# Reshaping a nanobody paratope on a nucleotidyltransferase domain

The surface covered by this binder is a largely nonpolar patch of helices, small and aliphatic in character, with charged side chains at its rim and a short loop alongside. It belongs to a nucleotidyltransferase domain-containing protein from the Rhizobium/Agrobacterium group. The binder is a nanobody, a single antibody domain that makes most of its contacts through three loops, CDR1 to CDR3. Every structure and every outcome described here is computed, not measured, and whether any of these designs binds in reality is unknown.

The target sequence: MTLEERIADAISKAITVTGTMASMDVEILVIGSLAEGRFQEHSDLDFLVRHCPQHLIYAIEGKIEDIVHPFKFDVVYENEIPAHRLDRFTRHAIDARELAERDLPTLGR

The starting nanobody: QVQLVETGGGLVQPGGSLRLSCTASGFIFSWFPMTWYRQAPGKQRELVAVIGSDGKRTNYTDSVRGRFTISRDNTKNMVYLQMNSLKPEDTAVYYCNVYGNNSWGQGTQVTVSS

A model of the two together, with the target as the first chain:
């Protein structure tokens, strides 16, 4: 599997996470190396939870793990980020569907 | 498991038209971009057209731009490729695929010949 194929697999799994979470009223975005275009062979999938019903906080991580396996992953909850660090996590946060559209092959545009 | 079934190919004269269909299952269809590729004998598979998840963004390889139109119906899990003004160089097996999937369907043969 090439790095390009691995990136596409990572983005595909992130879309499935985003769609699955949306059905549970959980808003989740992609952050980290995948969002920033610097994903490498050993990179993790990193997610930012913008909204999560209180009874689902941390409970969703089991579902995320099942979807993203074998990628390792991390989840950051926006409401737990101190205000002075918030920009670091949110600046490059992106919906996984937008990542896929960015990664689509350019056809002479 | 992702499954992709292409239909609608056939034999057509230059200048003719065909409409290809792709039925997709095994993934959340409306959340994923879809693509059409083609492979002529002895050549590498090449990208033909892409469509975003909501059907609003599309793009095409230069050789088909203005002649081919990709579209989708998210209620039916279908992707289409309308091919107009067909040329002999469009002769190929056409495949659809979903973003991030490395498996291919059987494809549908398009042959443009006098």
């Amino acid at each position: 599997m090439t790095l390009e194929e691995r990136i596409a697999d990572a983005i595909s799994k992130a879309i499935t996470v985003t769609g699955t979470m949306a059905s549970m009223d959980v808003e989740i975005l992609v952050i980290g190396s995948l969002a920033e275009g610097r994903f490498q062979e050993h990179s993790d999938l990193d997610f930012l939870v913008r909204h999560c019903p209180q009874h689902l906080i941390y409970a969703i991580e089991g579902k995320i793990e099942d979807i993203v396996h074998p990628f390792k992953f991390d989840v950051v909850y926006e409401n737990e980020i101190p205000a002075h660090r918030l920009d670091r996590f949110t600046r490059h946060a992106i919906d996984a569907r937008e990542l896929a559209e960015r990664d689509l092959p350019t056809l002479g545009r | 498991q992702v499954q992709l079934v292409e239909t609608g190919g056939g034999l057509v004269q230059p200048g003719g038209s065909l409409r290809l269909s792709c039925t997709a299952s095994g993934f959340i269809f409306s959340w994923f971009p879809m693509t059409w590729y083609r492979q002529a004998p002895g050549k590498q598979r090449e990208l033909v057209a892409v469509i975003g998840s909501d059907g609003k963004r599309t793009n095409y390889t230069d050789s088909v731009r203005g002649r081919f139109t990709i579209s989708r119906d998210n209620t039916k899990n279908m992707v289409y490729l309308q091919m107009n003004s067909l040329k002999p160089e469009d002769t190929a097996v056409y495949y659809c695929n979903v973003y991030g999937n490395n498996s291919w369907g059987q494809g549908t043969q398009v042959t443009v010949s006098s």

Residues are numbered sequentially along each chain. In the starting model, the binder's CDR1 covers the target's helices: Trp31 lies against Ile15, Thr18, Gly19, Ala22 and Arg97, Phe32 against Ser12 and Ile15, and Pro33 against Ala100 and Leu104. From CDR2, Val50 and Asn59 reach the target's loop at Leu107, while Arg57 forms a salt bridge with Glu101, a residue that also has the binder's Asp54 uncomfortably close. Tyr99 of CDR3 packs among Ala8, Ile11, Ala100, Asp103 and Leu104 and hydrogen-bonds to Asp103. This is the first baseline.

## Lysine for Phe32 and arginine for Ser53

This design puts lysine in place of Phe32 in CDR1 and arginine in place of Ser53 in CDR2. Its predicted affinity trails that of the baseline by a wide margin, so the baseline stays. Phe32 packs on the target's Ser12 and Ile15, whereas Ser53 only grazes Arg97 and Glu101. The variant yields no docked arrangement that can be trusted, so its new contacts cannot be read. A likely contributor is the charge that lysine brings to a spot beside nonpolar Ile15, but the two mutations are not separated.

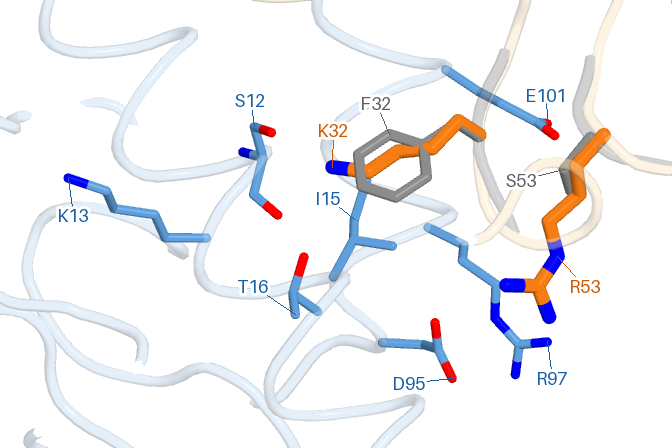
Lysine for Phe32 and arginine for Ser53, laid onto the earlier design's pose, with old side chains gray, new ones orange and target residues, including Ser12, Ile15, Arg97 and Glu101, blue. Dashes in these pictures mark polar contacts in a single prediction; only those that persist from model to model count as bonds in the text.

## Leucine for Pro33 and leucine for Gly52

Here leucine replaces Pro33 in CDR1 and another leucine replaces Gly52 in CDR2. The complex is predicted to be tighter than the baseline's, and this design becomes the new baseline. Leu33 keeps the contacts with the target's Ala100 and Leu104 and adds Glu101. Position 52, where glycine hardly meets Glu101, now packs against it. Elsewhere, the binder's Ile28 gains contact with Thr16. The extra side-chain bulk probably helps fill the interface, though the pair leaves open which leucine matters more.

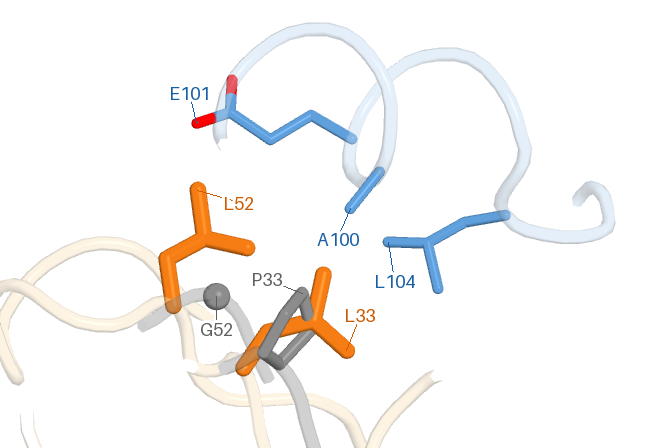
Leucine for Pro33 and leucine for Gly52, shown with the target's Ala100, Glu101 and Leu104.

## Proline for Phe32 and isoleucine for Leu33

Two neighbors in CDR1 change together: proline replaces Phe32 and isoleucine replaces Leu33. Note: this pair is expected to weaken the complex with the target severely, and the baseline is kept. Before the change, Phe32 packs on Ser12 and Ile15, and Leu33 on Ala100, Glu101 and Leu104. Afterward the model offers no dependable placement for either residue. Loss of the aromatic ring at position 32 may be part of the cause, but isoleucine's share is unresolved.

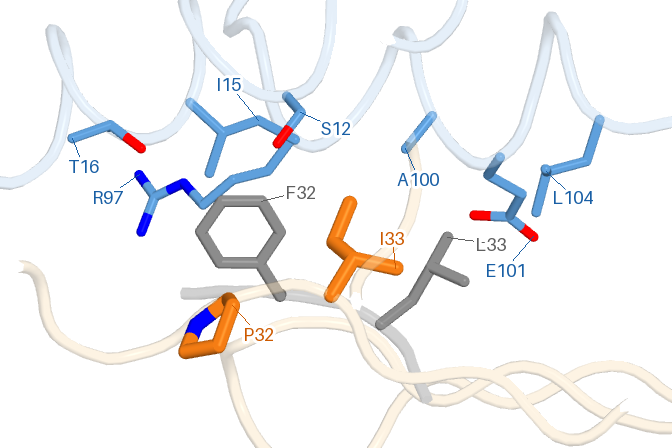
Proline for Phe32 and isoleucine for Leu33, shown with target residues including Ser12, Ile15, Ala100 and Leu104.

## Tyrosine for Ile28 and tryptophan for Gly100

This design carries tyrosine in place of Ile28 in CDR1 and tryptophan in place of Gly100 in CDR3. Seemingly, its predicted affinity for the target is far lower than the baseline's, and neither mutation is retained. Ile28 packs on Thr16 and Gly19 of the target, while Gly100 sits close to Ala8 and Ser12 with little real contact. Both replacements are much larger, and crowding is a plausible explanation. With the binding mode left uncertain, the model cannot say which one is at fault.

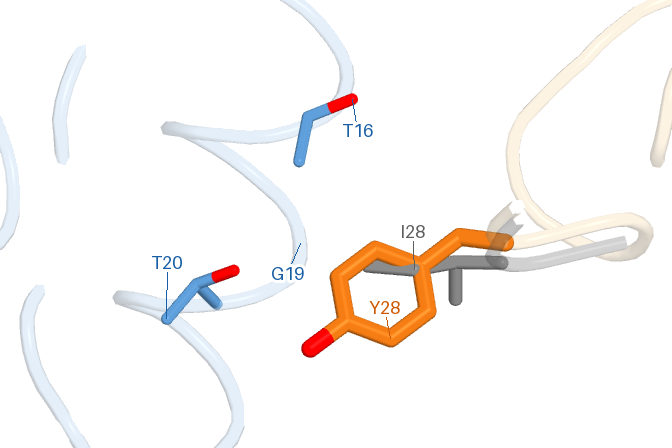
Tyrosine for Ile28, laid onto the earlier design's pose, with the target's Thr16, Gly19 and Thr20.

## Tyrosine for Trp31

A single mutation in CDR1 places tyrosine at Trp31. Once it is introduced, the predicted interaction between binder and target strengthens, and the tyrosine is carried forward. Trp31 packs on Thr18, Gly19, Ala22 and Arg97; Tyr31 keeps all of these except Ala22. The gain therefore comes without a broader set of contacts. Perhaps a smaller aromatic ring with a polar hydroxyl suits this mixed surface better, although the contacts alone do not prove it.

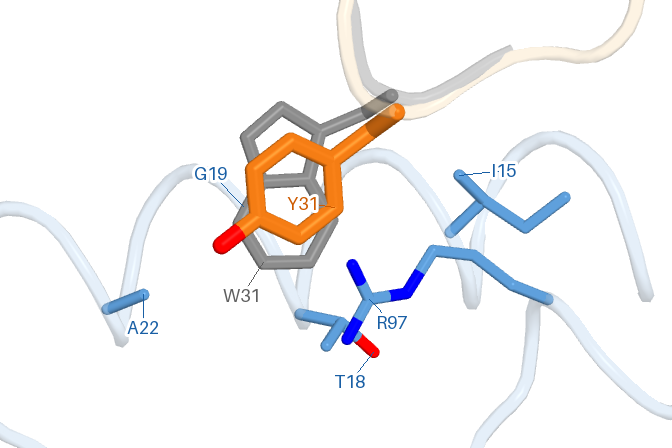
Tyrosine for Trp31, shown with the target's Ile15, Thr18, Gly19, Ala22 and Arg97.

## Phenylalanine for Tyr99 and alanine for Gly100

In CDR3, phenylalanine replaces Tyr99 and alanine replaces Gly100. The binder with this pair is predicted to underperform the baseline badly, and the baseline stands. Tyr99 packs on the target's Ala8, Ile11, Ala100 and Asp103 and hydrogen-bonds to Asp103; Gly100 lies near Ala8 and Ser12. Phenylalanine retains the ring but lacks the hydroxyl, so losing that hydrogen bond probably contributes. No reliable pose emerges to test the idea, and the added methyl group at position 100 may also play a part.

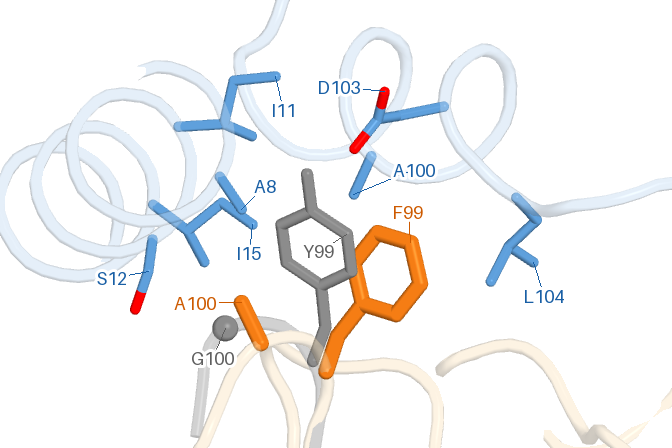
Phenylalanine for Tyr99 and alanine for Gly100, laid onto the earlier design's pose, with target residues including Ala8, Ile11, Ala100 and Asp103.

## Proline for Leu33 and valine for Leu52

This design puts proline in place of Leu33, returning that CDR1 position to its starting residue, and valine in place of Leu52 in CDR2. Its predicted affinity exceeds that of the baseline, and both mutations are carried forward. Pro33 still packs on Ala100 and Leu104, and Val52 still packs on Glu101. Tyr31 gains contact with Ile15. The contacts at the mutated positions hardly change, so they do not explain the improvement, nor can it be assigned to one mutation.

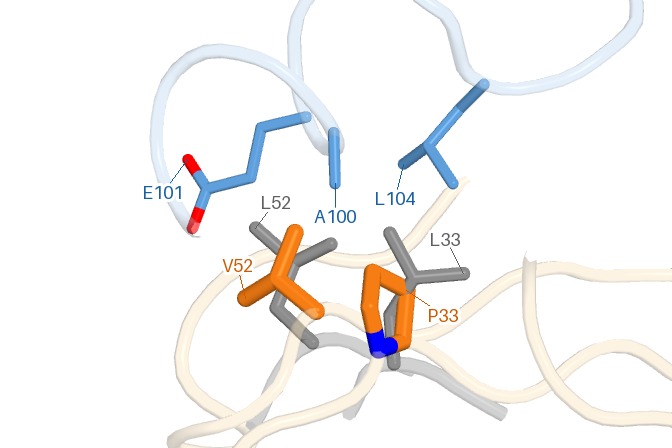
Proline for Leu33 and valine for Leu52, shown with the target's Ala100, Glu101 and Leu104.

## Leucine for Tyr99

Leucine alone replaces Tyr99 in CDR3. The complex with this variant is predicted to bind less tightly than the baseline, which remains in place. Tyr99 spans Ala8, Ile11, Ser12, Ala100, Asp103 and Leu104 and hydrogen-bonds to Asp103. Leu99 holds on to only Ala8, Ile11 and Ser12, with its backbone making a hydrogen bond to Ser12. That new bond does not seem to compensate for the lost aromatic ring and side-chain hydrogen bond.

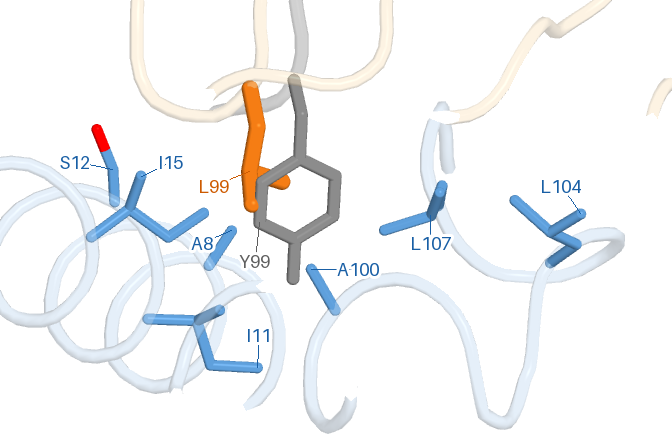
Leucine for Tyr99, shown with target residues including Ala8, Ile11, Ser12, Ala100 and Leu104.

## Serine for Phe32

Serine alone replaces Phe32 in CDR1. Note: this mutation is expected to weaken the complex with the target, and Phe32 is kept. The phenylalanine packs on Ser12 and Ile15, but serine scarcely reaches Ile15. Tyr31 also loses its contact with Ile15, and the framework residue Leu47 lets go of Thr106. Serine is small and polar, so it probably cannot replace the nonpolar contact that phenylalanine supplies.

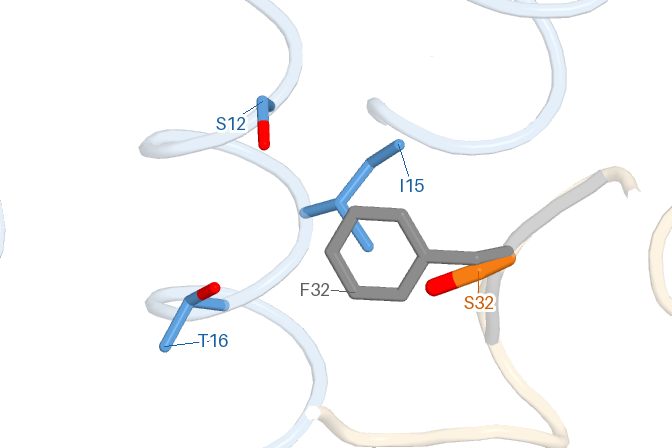
Serine for Phe32, shown with the target's Ser12, Ile15 and Thr16.

## Tryptophan for Tyr31

This design restores tryptophan in place of Tyr31 while the rest of the baseline stays as it is. Seemingly, its predicted affinity for the target is lower than the baseline's, so Tyr31 remains. Tryptophan regains Ala22 and keeps Thr18, Gly19 and Arg97, but gives up Ile15; Leu47 also loses Thr106. Reaching Ala22 evidently does not guarantee a better prediction, and tryptophan's greater bulk may simply fit less well here.

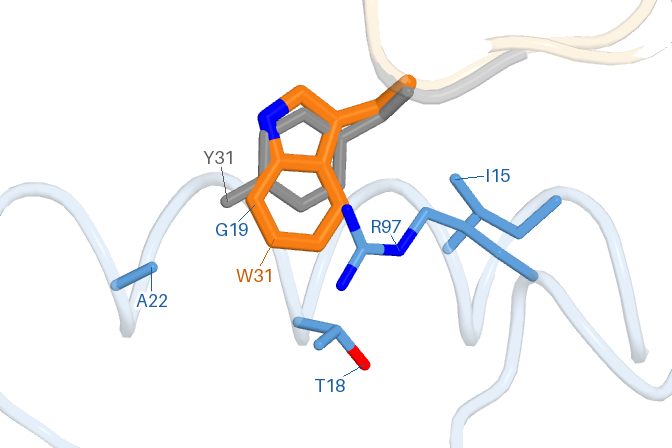
Tryptophan for Tyr31, shown with the target's Ile15, Thr18, Gly19, Ala22 and Arg97.

## Histidine for Tyr31 and tyrosine for Asn59

Histidine replaces Tyr31 in CDR1 and tyrosine replaces Asn59 in CDR2. Once both are introduced, the predicted interaction weakens drastically, and the baseline is unchanged. Tyr31 contacts Ile15, Thr18, Gly19 and Arg97, while Asn59 packs on Leu107 in the target's loop. The variant's placement is too uncertain to show what replaces those contacts. Histidine's smaller, more polar ring may serve the first site poorly, but the bulkier residue at position 59 could be equally responsible.

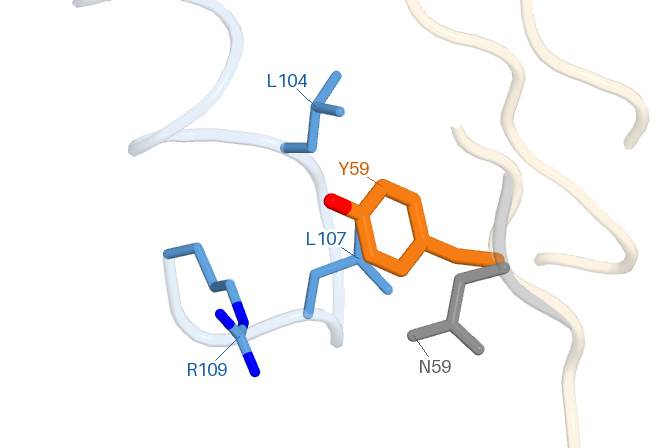
Tyrosine for Asn59, laid onto the earlier design's pose, with the target's Leu104, Leu107 and Arg109.

## Phenylalanine for Tyr99 and glutamine for Gly100

Phenylalanine again replaces Tyr99, this time with glutamine in place of Gly100. The binder with this pair is predicted to fall far short of the baseline, and neither mutation is kept. Phe99 packs on Ile11, Ser12 and Ala100, but loses Ala8, Leu104 and Asp103, including the hydrogen bond. Gln100 gains packing on Ala8, Asp9 and Ser12, while Leu47 loses Thr106. The missing hydroxyl is again a reasonable suspect, and the new glutamine contacts do not rescue the design.

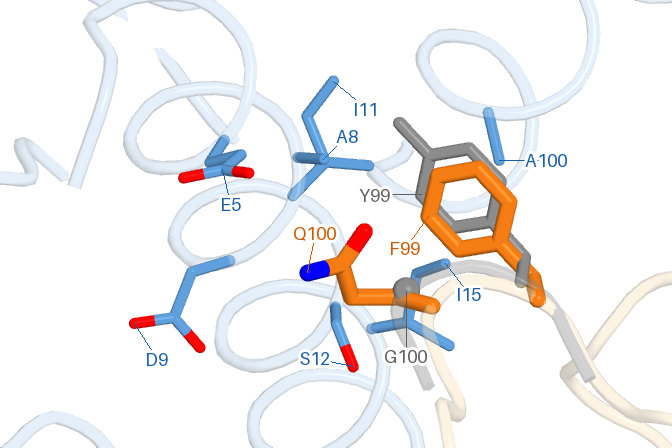
Phenylalanine for Tyr99 and glutamine for Gly100, shown with target residues including Ala8, Asp9, Ile11, Ser12 and Ala100.

## Aspartate for Tyr31

Aspartate alone replaces Tyr31. Its predicted affinity trails that of the baseline by a large margin, so tyrosine stays. Asp31 forms a salt bridge with the target's Arg97, but the packing on Ile15, Thr18 and Gly19 disappears. The whole pose shifts: the side chain of Arg65 now hydrogen-bonds to the backbone of Leu107, and Leu47 loses Thr106. The opposite charge is satisfied, yet it probably cannot make up for the missing aromatic surface.

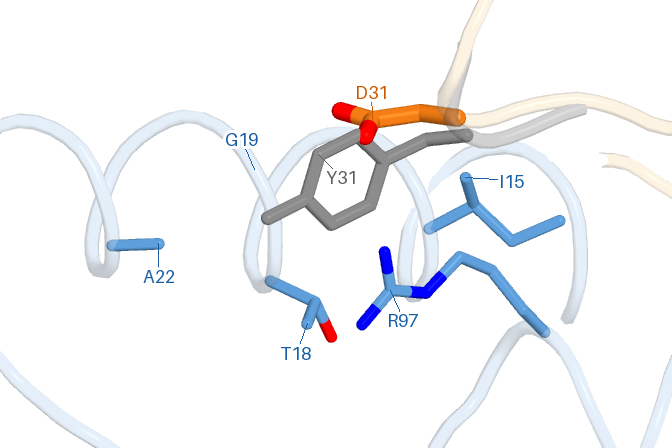
Aspartate for Tyr31, shown with the target's Ile15, Thr18, Gly19, Ala22 and Arg97.

## Aspartate for Asn59

Aspartate alone replaces Asn59 in CDR2. The complex is predicted to bind about as tightly as the baseline, which is retained. Asn59 packs on Leu107, whereas Asp59 makes only marginal contact with Leu107 and Arg109. Arg65 now sits near the like-charged Arg109, and Leu47 loses Thr106. Asparagine and aspartate are similar in size, which may be why the swap is tolerated. It also shows that losing the Leu47 contact with Thr106 need not lower the prediction.

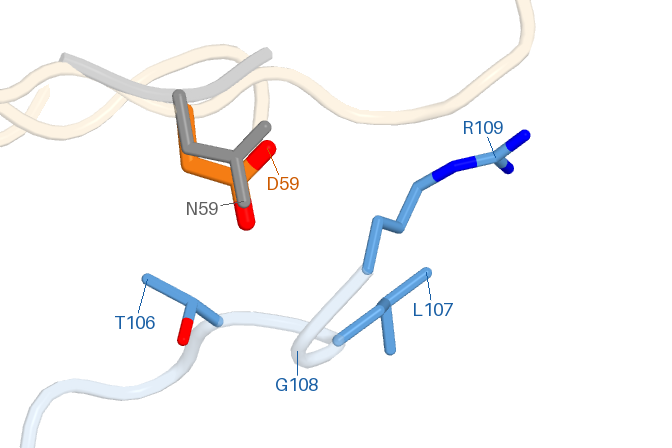
Aspartate for Asn59, shown with the target's Thr106, Leu107, Gly108 and Arg109.

## Leucine for Val50 and alanine for Val52

Two CDR2 valines change: leucine replaces Val50 and alanine replaces Val52. Note: the pair is expected to weaken the complex with the target, and both valines stay. Leu50 preserves the packing on Leu104 and Leu107, but Ala52 barely meets Glu101, where Val52 packs. Leu47 trades Thr106 for Leu107. Alanine's smaller side chain is a plausible source of the loss, although leucine at position 50 cannot be cleared.

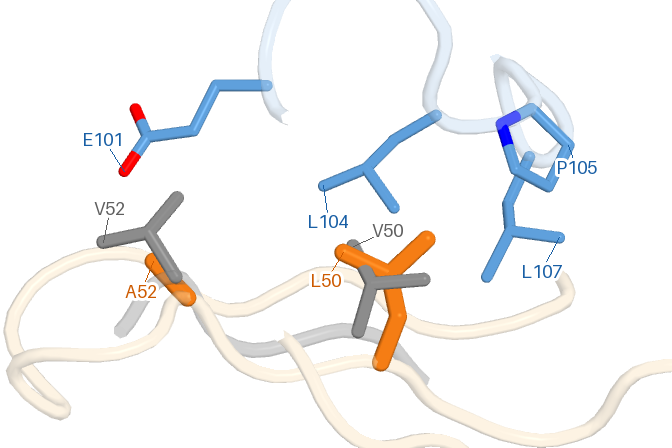
Leucine for Val50 and alanine for Val52, shown with the target's Glu101, Leu104, Pro105 and Leu107.

## Arginine for Tyr31 and phenylalanine for Pro33

In CDR1, arginine replaces Tyr31 and phenylalanine replaces Pro33. Seemingly, the variant's predicted affinity is far lower than the baseline's, and the baseline persists. Tyr31 packs on Ile15, Thr18, Gly19 and Arg97, and Pro33 on Ala100 and Leu104. No trustworthy arrangement replaces these contacts. Arginine would bring positive charge toward the target's own Arg97, a likely penalty, but the larger residue at position 33 may contribute too.

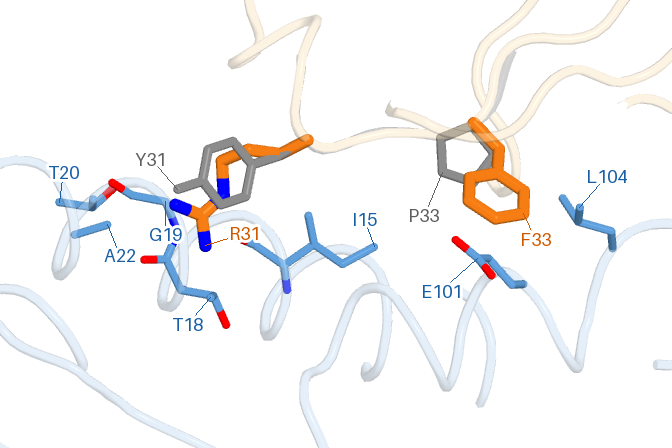
Arginine for Tyr31 and phenylalanine for Pro33, laid onto the earlier design's pose, with target residues including Ile15, Thr18, Gly19 and Leu104.

## Phenylalanine for Val50 and valine for Arg57

In CDR2, phenylalanine replaces Val50 and valine replaces Arg57. Once both are introduced, the predicted interaction weakens greatly, and neither is carried forward. Val50 packs on Leu104 and Leu107, while Arg57 forms the salt bridge with Glu101. Valine has no charge with which to keep that bridge, which probably hurts. Phenylalanine's added size is a second candidate, and the unresolved pose does not separate them.

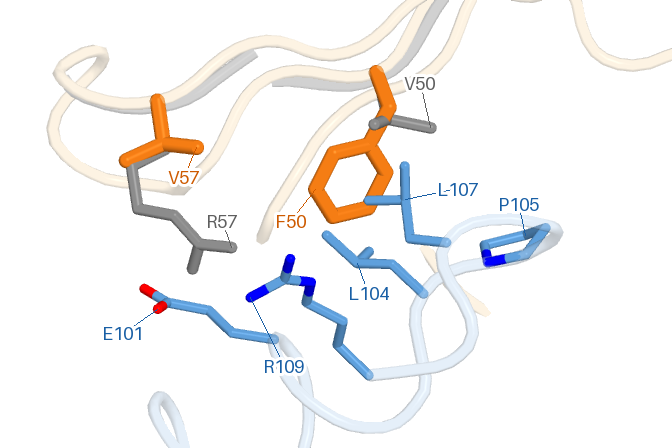
Phenylalanine for Val50 and valine for Arg57, laid onto the earlier design's pose, with target residues including Glu101, Leu104 and Leu107.

## Phenylalanine for Val52 and arginine for Tyr99

Phenylalanine replaces Val52 in CDR2 and arginine replaces Tyr99 in CDR3. The binder with these mutations is predicted to underperform the baseline by a wide margin, so both original residues remain. Val52 packs on Glu101; Tyr99 contacts Ala8, Ile11, Ser12, Ala100, Asp103 and Leu104 and hydrogen-bonds to Asp103. Even with acidic Asp103 nearby, arginine lacks the aromatic ring and probably suits the nonpolar surroundings poorly. The model gives no firm pose, and the effect of Phe52 remains entangled.

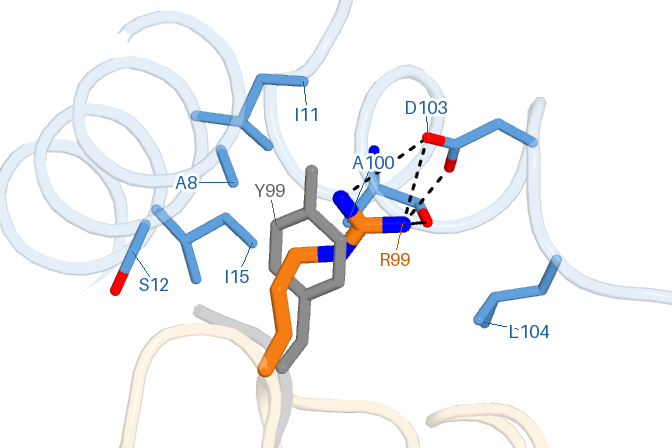
Arginine for Tyr99, shown with target residues including Ala8, Ile11, Ser12, Ala100 and Asp103.

## Tryptophan for Tyr31 and tyrosine for Phe32

Tryptophan replaces Tyr31 and tyrosine replaces Phe32, side by side in CDR1. The predicted affinity of this variant trails the baseline's by a wide margin, and the baseline is kept. Trp31 now packs on Thr16 and Gly19, while Tyr32 keeps Ile15 and hydrogen-bonds to Thr16 but loses Ser12. The pose shifts, costing Ile28 its contact with Gly19 and Pro33 its contact with Ala100. Leu47 exchanges Thr106 for Gly108, and Tyr99 gains Leu107. The added bulk and polarity may favor this displaced arrangement, with the two contributions unresolved.

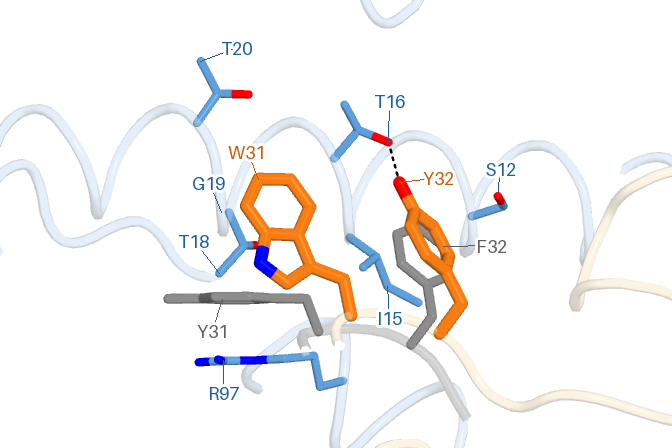
Tryptophan for Tyr31 and tyrosine for Phe32, shown with target residues including Ser12, Ile15, Thr16 and Gly19.

## The final design

The best design is the baseline established by proline at position 33 and valine at position 52. Relative to the starting nanobody, it differs by tyrosine in place of Trp31 and valine in place of Gly52. Its predicted affinity is far higher than that of the start, and its modelled interface is confident.

The final nanobody: QVQLVETGGGLVQPGGSLRLSCTASGFIFSYFPMTWYRQAPGKQRELVAVIVSDGKRTNYTDSVRGRFTISRDNTKNMVYLQMNSLKPEDTAVYYCNVYGNNSWGQGTQVTVSS

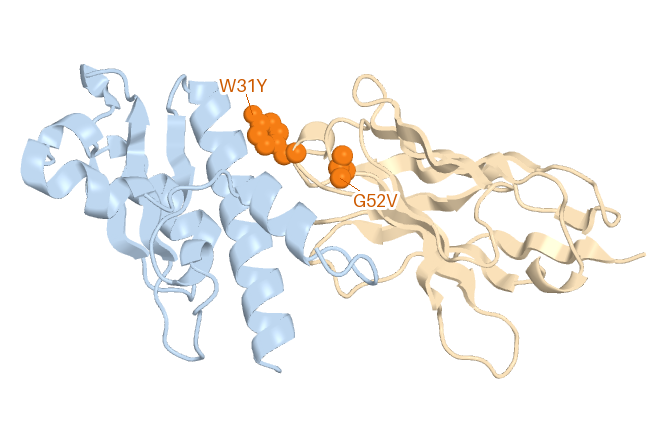
The whole final complex, with the target pale blue, the binder pale orange and the side chains that differ from the start as orange spheres.

## What this target wants from a binder

The predictions favor an aromatic CDR1 edge against the target's helices. At position 31, tyrosine is preferred to tryptophan in both direct swaps, and aspartate fails despite its salt bridge with Arg97. Histidine and arginine also appear only in losing designs, though always with a second mutation. At position 32, phenylalanine is the best choice seen: serine alone weakens the prediction, and lysine, proline and tyrosine all occur in poor pairs.

Tyr99 is the CDR3 anchor, combining a ring that packs on the helices with a hydrogen bond to Asp103. Leucine alone is worse, and phenylalanine and arginine fare badly in combination. Gly100 is best left alone on present evidence, although its larger replacements are never tested by themselves.

In CDR2, the predictions favor a medium-sized aliphatic residue at position 52, beside Glu101. Leucine and valine both appear in improving pairs, while alanine and phenylalanine appear in losing ones. Val50 suits the Leu104 and Leu107 surface, and Arg57 offers a charge match for Glu101, but the evidence for keeping each comes from paired mutations. Pro33 works well in the final setting, though leucine is also compatible with an improved design. Position 59 tolerates aspartate, so it looks less demanding.

What to avoid, then, is trading aromatic packing for charge at positions 31 and 99, shrinking Phe32, or adding bulk without checking that the pose survives. A new salt bridge or hydrogen bond is predicted to help only if the surrounding packing stays in place.